The target is an acyl carrier protein from Hyphomicrobiales, or possibly one domain of it. Proteins of this family carry growing acyl chains on a flexible arm attached to a conserved serine. The binder is a 94-residue minibinder. The structures and binding effects described here are all computed estimates, and only experiments could confirm them.

Target sequence: MSLRETVFAEIAAIAAEQEKAMPPITDDLVMLDTEFDSLCFALLVARMEDLTGADPFGEMDASDLPVTVGDLVALYDRAAARQAA

Starting binder: MSRIERFIEIFRKVLDRALRKYRRVRPRPEDVDPEELLDEVEDLADEAEEEFEEEVEEEEDDSEDPIAIRRGIYLLRFLLFLEVIRYLRRRRRR

Folding the sequences together gives this model.
């Protein structure tokens, strides 16, 4: 399963568990404009760390939050590529 | 000092304060009810959000980008919740 497929699956799973209504999940979906709130996103990051070992948010400060789901996938793709190098 | 640098300073200060409050009062792993802990942390997150908004307003930076403030609040709450979720999951990894 690709990182993209994993991110999409976990977003859908968390939204269902937290009873959040979601629009179709696409690369262009702006996360801030959805019911996928800060708690949901924290659950996602923790699950992605468990599933992939990647934690691209470990050095995060007030810098940019990923805007779209596609931005989030790119973050995980970059983290995985760095581990392979 | 640039507008972005002040924004980051305020963000770090408020986040650090909220994390210290949480770490001071969090229950022991054997005593924790995850849902109760997350409800209490929601209150801390609401306090941190309010403090962040007040301090951003005090800078008299009335050209503040409302979207940047929304993103900052979202990130602040996310990092606080992430700390708590990692605490809860750490006891299960063992």
């Amino acid at each position: 399963m690709s990182l993209r497929e994993t991110v999409f699956a976990e977003i859908a799973a968390i939204a269902a568990e937290q009873e959040k209504a979601m629009p179709p999940i696409t690369d262009d979906l702006v996360m801030l404009d959805t019911e996928f709130d800060s708690l949901c996103f924290a659950l996602l990051v923790a699950r992605m760390e468990d599933l992939t070992g990647a934690d691209p948010f470990g050095e995060m400060d007030a810098s940019d939050l990923p805007v779209t789901v596609g931005d989030l996938v790119a973050l995980y793709d970059r983290a995985a590529a760095r581990q392979a190098a | 000092m640039s507008r972005i640098e002040r924004f980051i300073e305020i963000f770090r200060k408020v986040l650090d304060r909220a994390l210290r409050k949480y770490r001071r009062v969090r229950p022991r792993p054997e005593d924790v009810d995850p849902e109760e802990l997350l409800d209490e942390v929601e209150d801390l997150a609401d306090e941190a959000e309010e403090e962040f908004e007040e301090e951003v307003e005090e800078e008299e930076d009335d050209s503040e980008d409302p979207i940047a403030i929304r993103r900052g609040i979202y990130l602040l709450r996310f990092l606080l919740f992430l700390e708590v979720i990692r605490y809860l999951r750490r006891r299960r990894r063992r």

The site on the target combines a greasy surface with an acidic rim. Leu32, Phe41, Ala42, Leu43, Val45, Ala46, Phe57 and Leu65 supply most of the nonpolar surface. Asp33, Asp37, Glu49, Asp50, Asp55 and Asp61 supply negative charge around it, and Ser38 sits at the start of a target helix in the middle of the site.

The starting binder met this surface mainly with its third helix. Binder residues Tyr74, Phe78, Phe81, Leu82 and Ile85 covered the nonpolar area, while Arg70, Arg86 and Arg89 paired with target acids. Binder Leu75 and, from the first helix, Phe11 rested on target Ala62. This design was the first incumbent.

## I8V + Y74R

Binder Ile8, on the first helix, had no lasting contact with the target. Tyr74, on the third, lay against target Leu32, Asp37, Ser38, Phe41 and Leu65. Its side chain hydrogen-bonded to the backbone of Phe36 and Asp37, and its own backbone bonded to Ser38. The mutant was predicted to be strongly deleterious, so the incumbent stayed. The model did not settle on a reliable arrangement, so the new contacts cannot be read. A likely reason is that arginine gave up an aromatic ring in a largely nonpolar spot.

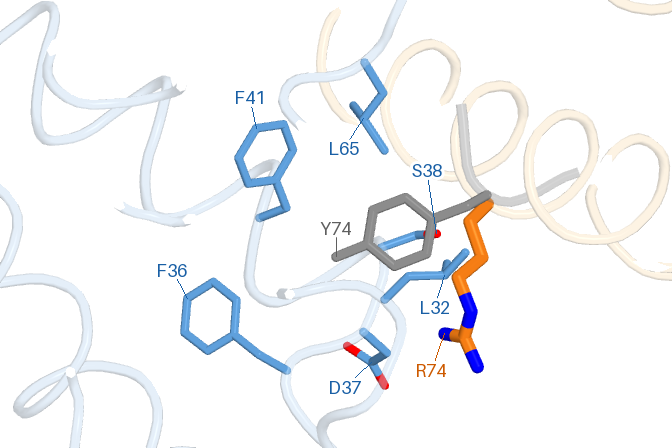
Y74R laid onto the earlier design's pose, with the old side chain in gray, the new one in orange and target residues including Leu32, Ser38, Phe41 and Leu65 in blue. Dashes in these pictures mark polar contacts in a single prediction; the text counts only contacts that most of the models share.

## F78L + R86H

Both changes were on the binder's third helix. Phe78 packed against target Ser38, Phe41, Ala42, Val45 and Phe57, and Arg86 formed salt bridges with Glu49 and Asp55. By the score, the mutant was far inferior, and the incumbent was kept. Leu78 still reached Phe41, Ala42 and Phe57 but lost Ser38 and Val45. His86 kept only a hydrogen bond to Glu49. The smaller nonpolar side chain and the weaker charge pairing may both have cost something, and the pair does not separate them.

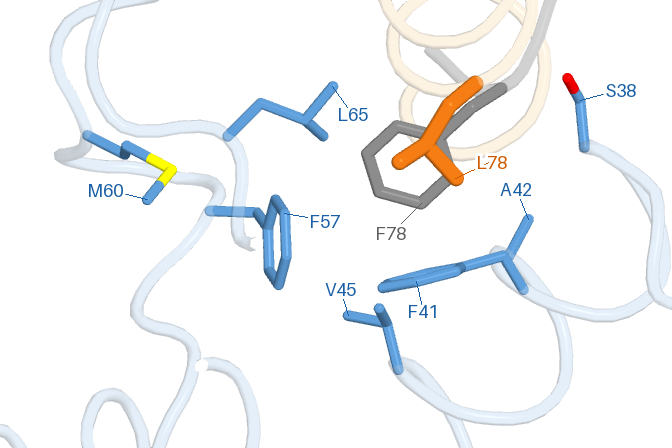
F78L beside target residues Ser38, Phe41, Ala42, Val45 and Phe57.

## V32A + Y74F

Binder Val32 sat in a loop away from the target, while Tyr74 held the central contacts described above. This mutant was predicted to be neutral, and the incumbent was retained. Ala32 still touched nothing. Phe74 kept all of tyrosine's packing and the backbone bond to Ser38, but lost the side-chain hydrogen bonds to the backbone of Phe36 and Asp37. The aromatic ring probably matters more here than the hydroxyl.

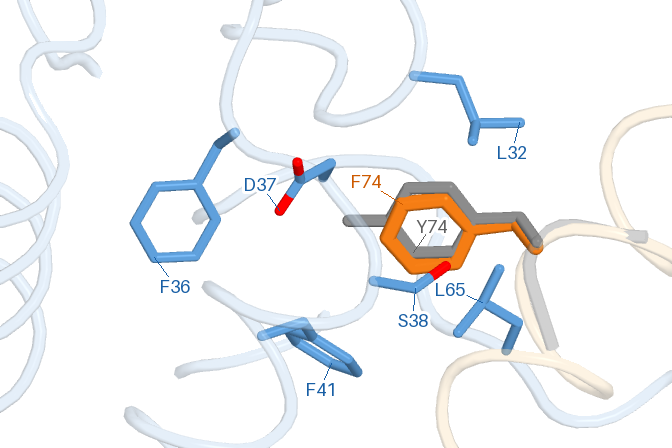
Y74F, tried with V32A, beside target residues Leu32, Phe36, Asp37, Ser38, Phe41 and Leu65.

## I8L + Y74F

The same change at 74 was paired here with one at binder residue 8, which had no steady partner on the target. The mutant ranked about level with the incumbent, which did not change. Leu8 now rested on target Ala62, and Phe74 again kept the packing while losing the two side-chain hydrogen bonds. One added contact at the edge of the site was apparently not enough to shift the prediction.

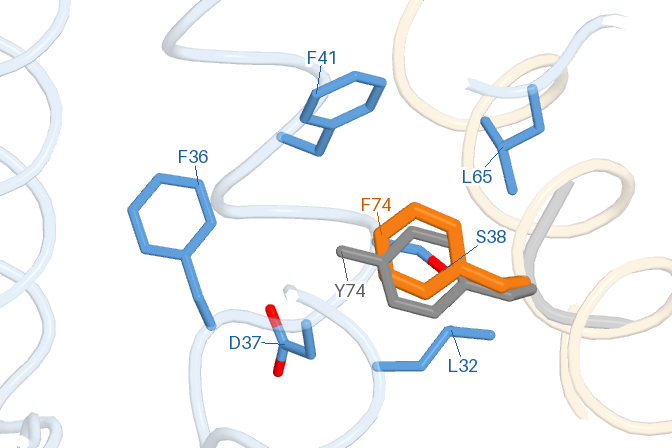
Y74F, tried with I8L, beside target residues Leu32, Phe36, Asp37, Ser38, Phe41 and Leu65.

## R77H + F78H

These neighbors sit on the binder's third helix. Arg77 made only slight contact with target Ser38, whereas Phe78 was buried among Ser38, Phe41, Ala42, Val45 and Phe57. The prediction was strongly harmful, and the incumbent stood. No dependable arrangement emerged, so contacts for the two histidines cannot be given. Placing a polar ring at 78, amid mostly nonpolar target residues, is a plausible cause.

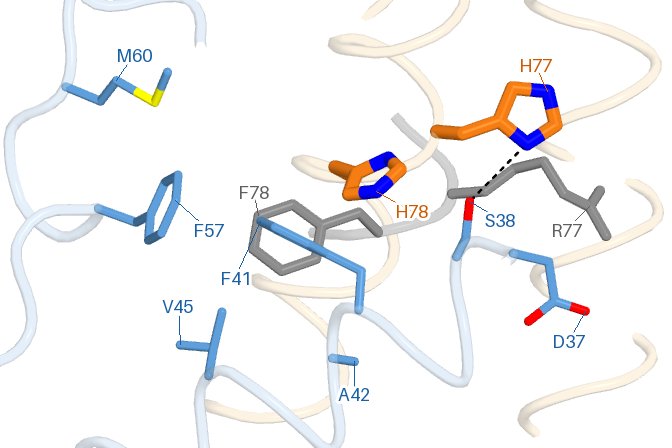
R77H and F78H beside target residues Ser38, Phe41, Ala42, Val45 and Phe57.

## R71I + Y74W

Binder Arg71 grazed target Leu32 and Val67, and Tyr74 held its usual central place. The mutant ranked worse, leaving the incumbent as it was. Ile71 packed against Leu32. Trp74 kept Leu32, Asp37, Ser38 and Phe41 but lost Leu65 and both side-chain hydrogen bonds. Nearby, Phe11 left Ala62, Arg70 no longer packed against Leu32, and Leu75 moved from Ala62 to Leu65. Phenylalanine at 74 had lost the same hydrogen bonds without a predicted penalty, so tryptophan's greater bulk is the likelier problem, though Ile71 changed too.

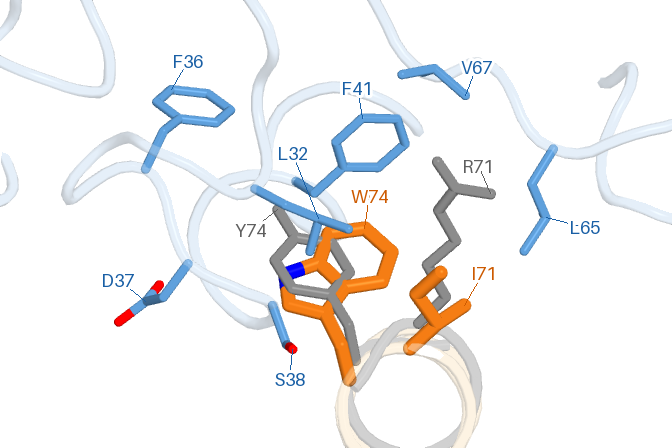
R71I and Y74W beside target residues Leu32, Phe36, Asp37, Ser38, Phe41, Leu65 and Val67.

## F78M + I85L

Binder Phe78 filled the pocket formed by target Ser38, Phe41, Ala42, Val45 and Phe57. Farther along the same helix, Ile85 lay against Ala42 and Leu43. Together the changes were predicted to be harmless, with no real gain or loss, so the incumbent remained. Met78 touched all five of phenylalanine's partners, and Leu85 kept both of isoleucine's. Binder Leu82 shifted from Ala42 to Ala46. Methionine is probably long and nonpolar enough to stand in for the ring.

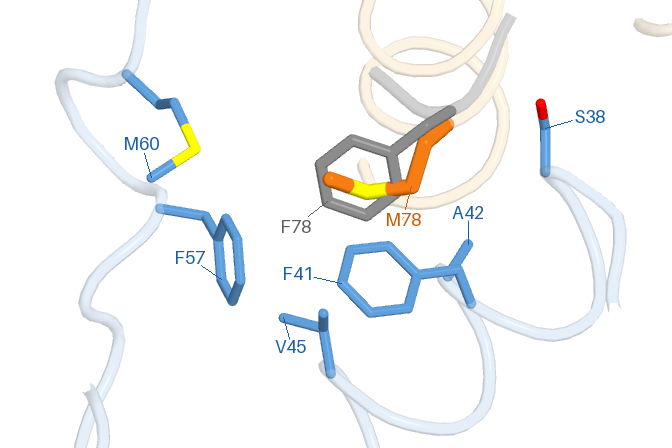
F78M beside target residues Ser38, Phe41, Ala42, Val45 and Phe57.

## L75H + F81Y

Binder Leu75 rested on target Ala62, and Phe81 lay against Ser38 and Leu39. The mutant ranked better than the incumbent and replaced it, so His75 and Tyr81 were carried forward. The side chain of His75 hydrogen-bonded to the backbone of target Asp61 and packed against Asp61, Ala62 and Leu65. Tyr81 kept both old contacts, and Phe78 gained Leu65. Histidine's ability to combine polar and ring contacts may explain the gain, although the two changes were not tested apart.

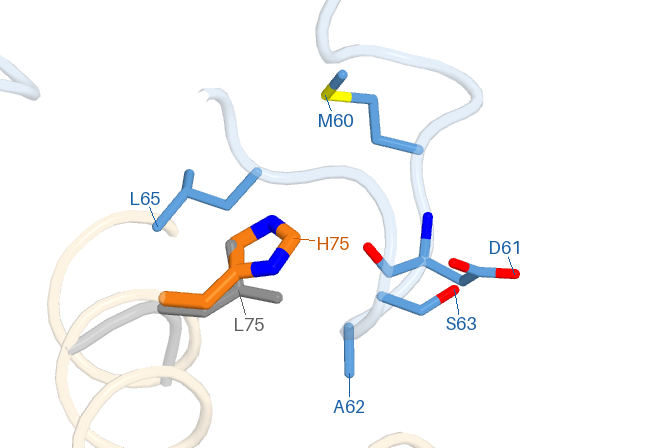
L75H beside target residues Asp61, Ala62, Ser63 and Leu65.

## E9R + Y74F

Binder Glu9, on the first helix, had no lasting contact with the target. Tyr74 still had its full set of central contacts in the new incumbent. The result was predicted to be neutral, and neither change was adopted. Arg9 also found no steady partner. Phe74 kept the packing and the backbone bond to Ser38, again without the side-chain hydrogen bonds to the backbone of Phe36 and Asp37. This fits the earlier inference that the ring does most of the work at 74.

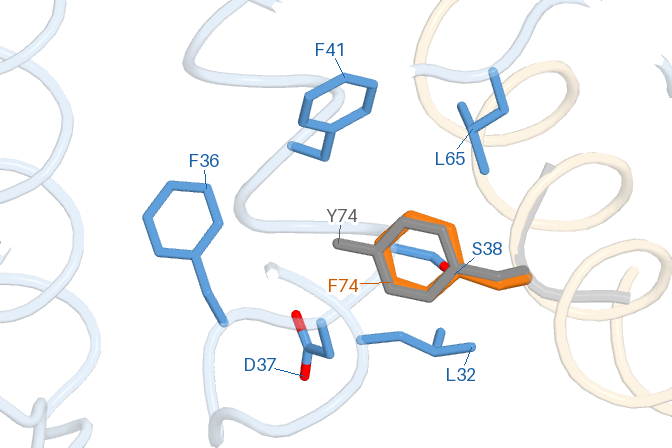
Y74F, tried with E9R, beside target residues Leu32, Phe36, Asp37, Ser38, Phe41 and Leu65.

## Y74H + H75Y

Tyr74 was still the central aromatic, and the recently introduced His75 was bonded to the backbone of target Asp61 and packed against Asp61, Ala62 and Leu65. The mutant was inferior by the score, so the incumbent kept both residues. His74 lost Phe41, Leu65 and the bonds to the Phe36 and Asp37 backbone, though it gained a hydrogen bond to Ser38. Tyr75 touched only Leu65. Elsewhere, binder Phe78 lost Leu65 and Arg89 lost Ala46. The smaller, more polar ring at 74 probably suited the nonpolar surface less well, but Tyr75 may also have contributed.

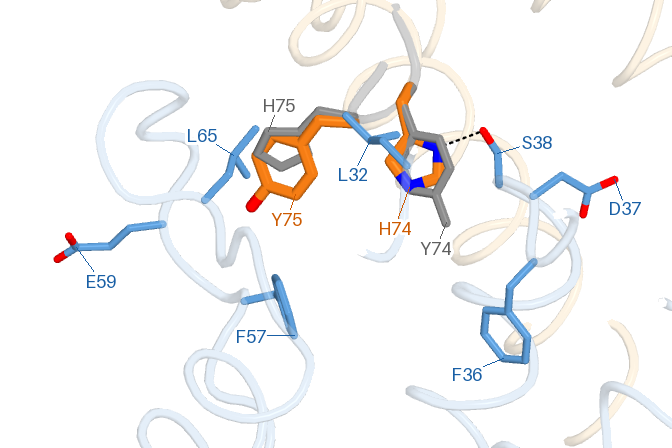
Y74H and H75Y beside target residues Leu32, Phe36, Asp37, Ser38 and Leu65.

## R3K + L79F

Neither binder residue had a steady contact with the target: Arg3 sat on the first helix and Leu79 on the third. The pair was predicted to be beneficial, and the incumbent now carried Lys3 and Phe79. Lys3 still touched nothing, while Phe79 packed against target Phe57 and Leu65. Ile8 reached Ser63, Tyr74 reached Met31, and His75 bonded to the backbone of Pro66. In exchange, Tyr74 lost its bond to the Asp37 backbone and its packing on Leu65, and His75 left Ala62. The larger aromatic surface at 79 is the likeliest source of the gain.

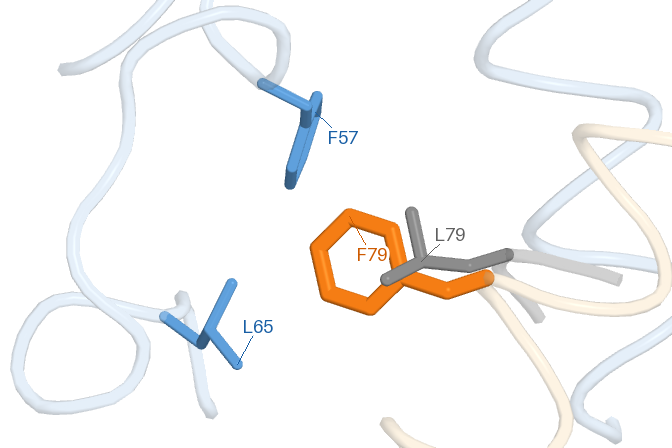
L79F beside target residues Phe57 and Leu65.

## E57A + R70E

Binder Glu57, on the second helix, had no steady contact with the target. Arg70, on the third, packed against target Leu32 and formed a salt bridge with Asp33. The mutant ranked far worse, and the incumbent was unchanged. Ala57 touched nothing, and Glu70 lost every lasting contact. Tyr74 regained its bond to the Asp37 backbone and His75 bonded to that of Ala62. However, Ile8 lost Ser63, Phe11 lost Ala62, and Arg12 lost its salt bridge with Asp61. Placing a negative side chain near Asp33 probably caused repulsion where there had been attraction.

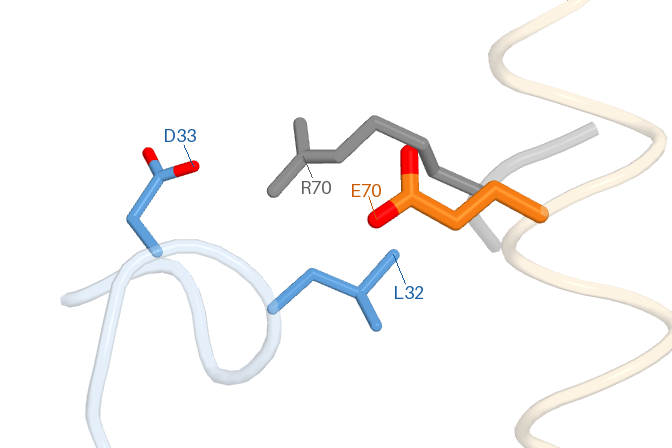
R70E beside target residues Leu32 and Asp33.

## R71I + V84A

Both binder residues were on the third helix. Arg71 now packed against target Leu32 and Val67, while Val84 made no steady contact. The mutant was superior by the score and became the incumbent, carrying Ile71 and Ala84 forward. Ile71 kept both partners, and Ala84 still touched nothing. An uncharged, nonpolar side chain may suit Leu32 and Val67 better than arginine, but the contact list barely changed and does not fully explain the gain.

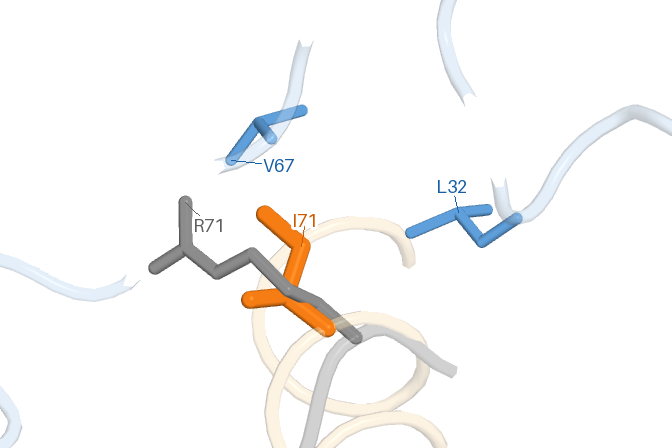
R71I beside target residues Leu32 and Val67.

## Y74M + L82I

In this incumbent, Tyr74 packed against target Met31, Leu32, Asp37, Ser38 and Phe41. Its side chain bonded to the backbone of Phe36, and its backbone to Ser38. Binder Leu82 lay against Ala42 and Val45. A strongly deleterious effect was predicted, and the incumbent held. Met74 kept only Leu32, Phe41 and the backbone bond. Ile82 kept both partners and added Ala46. Losing the aromatic surface at 74 is the more likely cause, although the change at 82 cannot be excluded.

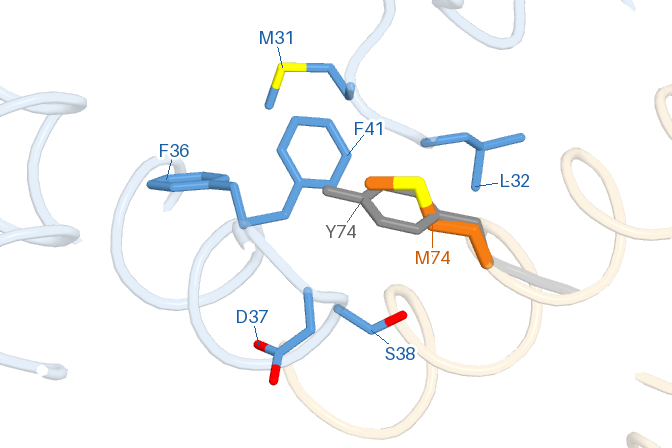
Y74M beside target residues Met31, Leu32, Phe36, Asp37, Ser38 and Phe41.

## F79L + R86V

Binder Phe79 packed against target Phe57 and Leu65, and Arg86 paired with Glu49 and Asp55. This mutant was far inferior by the score, so both residues stayed in the incumbent. Neither Leu79 nor Val86 kept a steady contact, though Phe78 gained Ser38. The loss of positive charge beside two acids probably hurt, as may the loss of the ring at 79. Their shares cannot be separated.

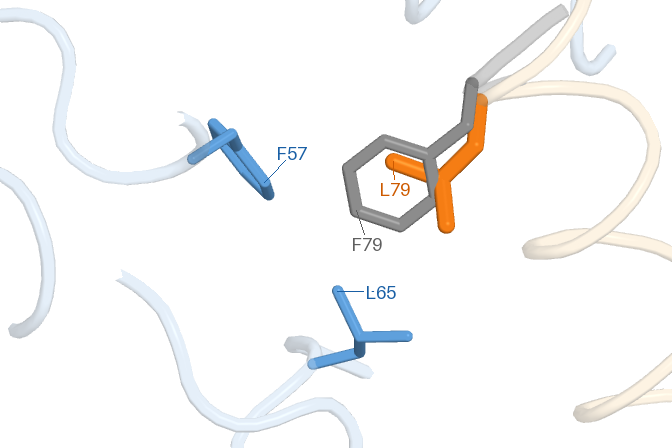
F79L beside target residues Phe57 and Leu65.

## Y74F + H75F

Tyr74 held the center of the site, while His75 packed against target Leu65 and bonded to the backbone of Pro66. The mutant ranked worse, and the incumbent was kept. Phe74 lost Met31 and the bond to the Phe36 backbone. Phe75 gathered Phe41, Leu65 and Pro66 but could not replace histidine's hydrogen bond. Ile71 also lost Val67, and Phe79 lost Leu65. Because Y74F had seemed harmless in other pairings, the loss of a polar group at 75 is the likelier cause.

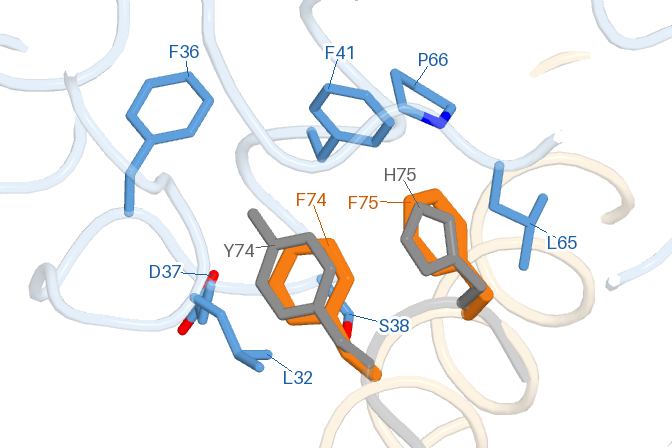
Y74F and H75F beside target residues Leu32, Phe36, Ser38, Phe41, Leu65 and Pro66.

## R70L + F78S

Arg70 packed against target Leu32, bonded to its backbone and formed a salt bridge with Asp33. Phe78 lay among Phe41, Ala42, Val45 and Phe57. The combination was predicted to be harmful, and the incumbent survived. Leu70 kept only the packing on Leu32. Ser78 reached Ser38 and Phe41 but lost the other three. His75 gained Phe41, Phe79 gained Met60, and Leu82 gained Ala46. Serine is probably too small and polar for the space at 78, while leucine at 70 gave up a useful charge.

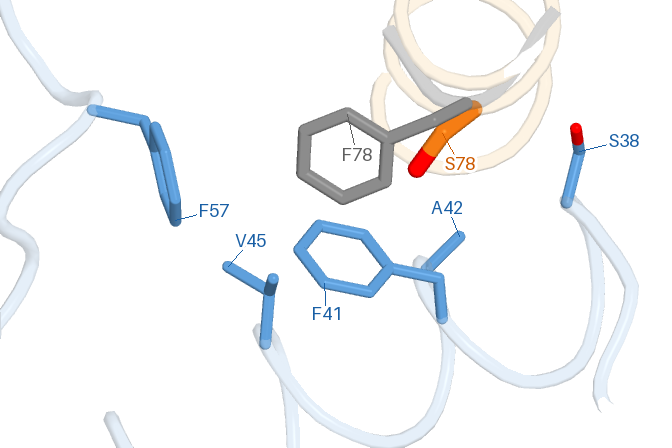
F78S beside target residues Ser38, Phe41, Ala42, Val45 and Phe57.

## H75R + Y81W

His75 rested on target Leu65 and bonded to the Pro66 backbone, while Tyr81 packed against Ser38 and Leu39. The mutant ranked worse than the incumbent, which remained in place. Arg75 kept Leu65 but bonded to the Asp61 backbone instead. Trp81 kept both of tyrosine's partners. Tyr74 exchanged Met31 for Leu65, Ile8 lost Ser63, and Ile71 lost Val67. These small shifts do not clearly explain the drop.

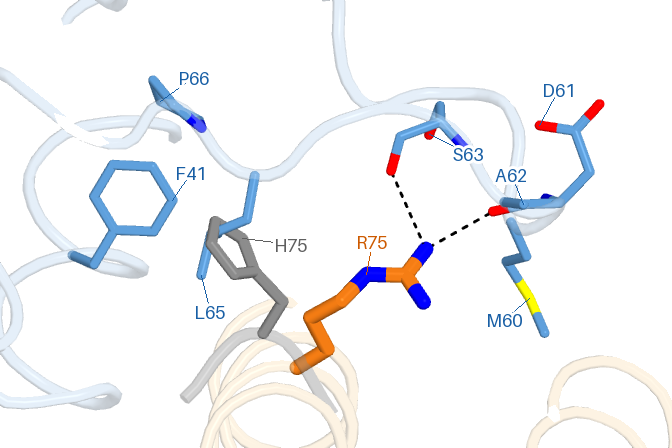
H75R beside target residues Asp61, Ala62, Leu65 and Pro66.

## R70Y + H75Y

Arg70 still combined packing on target Leu32, a bond to its backbone and a salt bridge with Asp33. His75 contacted Leu65 and the backbone of Pro66. The mutant was predicted to be deleterious, so Arg70 and His75 stayed. Tyr70 kept only the packing on Leu32. Tyr75 touched Phe41, Leu65 and Pro66 and retained the bond to the Pro66 backbone. Ile71 lost Val67, and Tyr74 lost Met31. With contacts at 75 largely preserved, the missing positive charge at 70 is a reasonable suspect.

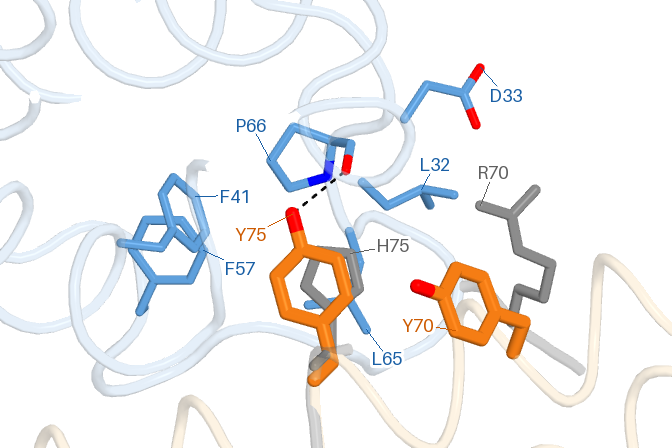
R70Y and H75Y beside target residues Leu32, Asp33, Phe41, Leu65 and Pro66.

## The best design and what the site favors

The overall best was the incumbent carrying R3K, R71I, L75H, L79F, F81Y and V84A. It ranked far better than the starting binder.

Final binder: MSKIERFIEIFRKVLDRALRKYRRVRPRPEDVDPEELLDEVEDLADEAEEEFEEEVEEEEDDSEDPIAIRIGIYHLRFFLYLEAIRYLRRRRRR

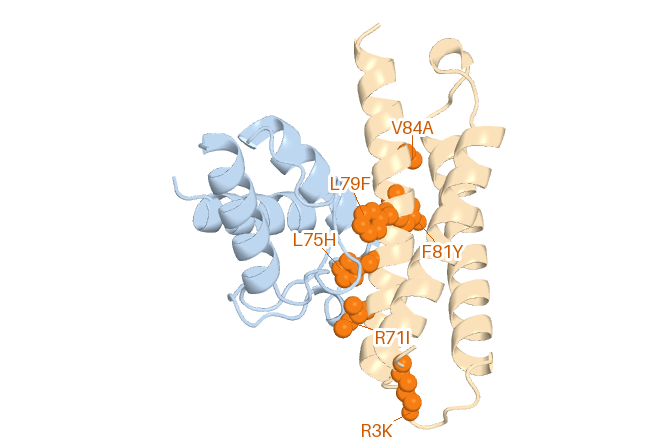
The whole final complex, with the target in pale blue, the binder in pale orange and the side chains that differ from the start shown as orange spheres.

The predictions favor a third binder helix that lays a nonpolar, largely aromatic face on the target and places positive charges at its edges. Position 74 wants an aromatic ring of moderate size. Tyrosine and phenylalanine were close to interchangeable in three pairings, while arginine, methionine, histidine and tryptophan all appeared in mutants that ranked lower. Position 78 wants a long, nonpolar side chain. Phenylalanine served well and methionine seemed equivalent, but leucine, serine and histidine came with losses.

At 79, phenylalanine is favored for its contact with target Phe57 and Leu65. At 75, histidine is the best supported choice, since tyrosine, phenylalanine and arginine all came in lower-ranked pairs. Isoleucine at 71 suits Leu32 and Val67, though it was also part of one losing pair. Leucine at 82 and either isoleucine or leucine at 85 cover the nonpolar patch around Ala42, and tyrosine at 81 covers Ser38 and Leu39.

The acidic rim calls for arginine at 70, facing Asp33, and at 86, facing Glu49 and Asp55. Arg89 pairs with Asp50 in the model but was never varied. The clearest thing to avoid is negative charge at 70, because the accompanying change there was at a residue with no steady contact. It also seems wise to avoid removing the positive charge at 86 and placing small or polar side chains at 78. Most changes were tested in pairs, so these preferences are best treated as strong hints, not as isolated effects.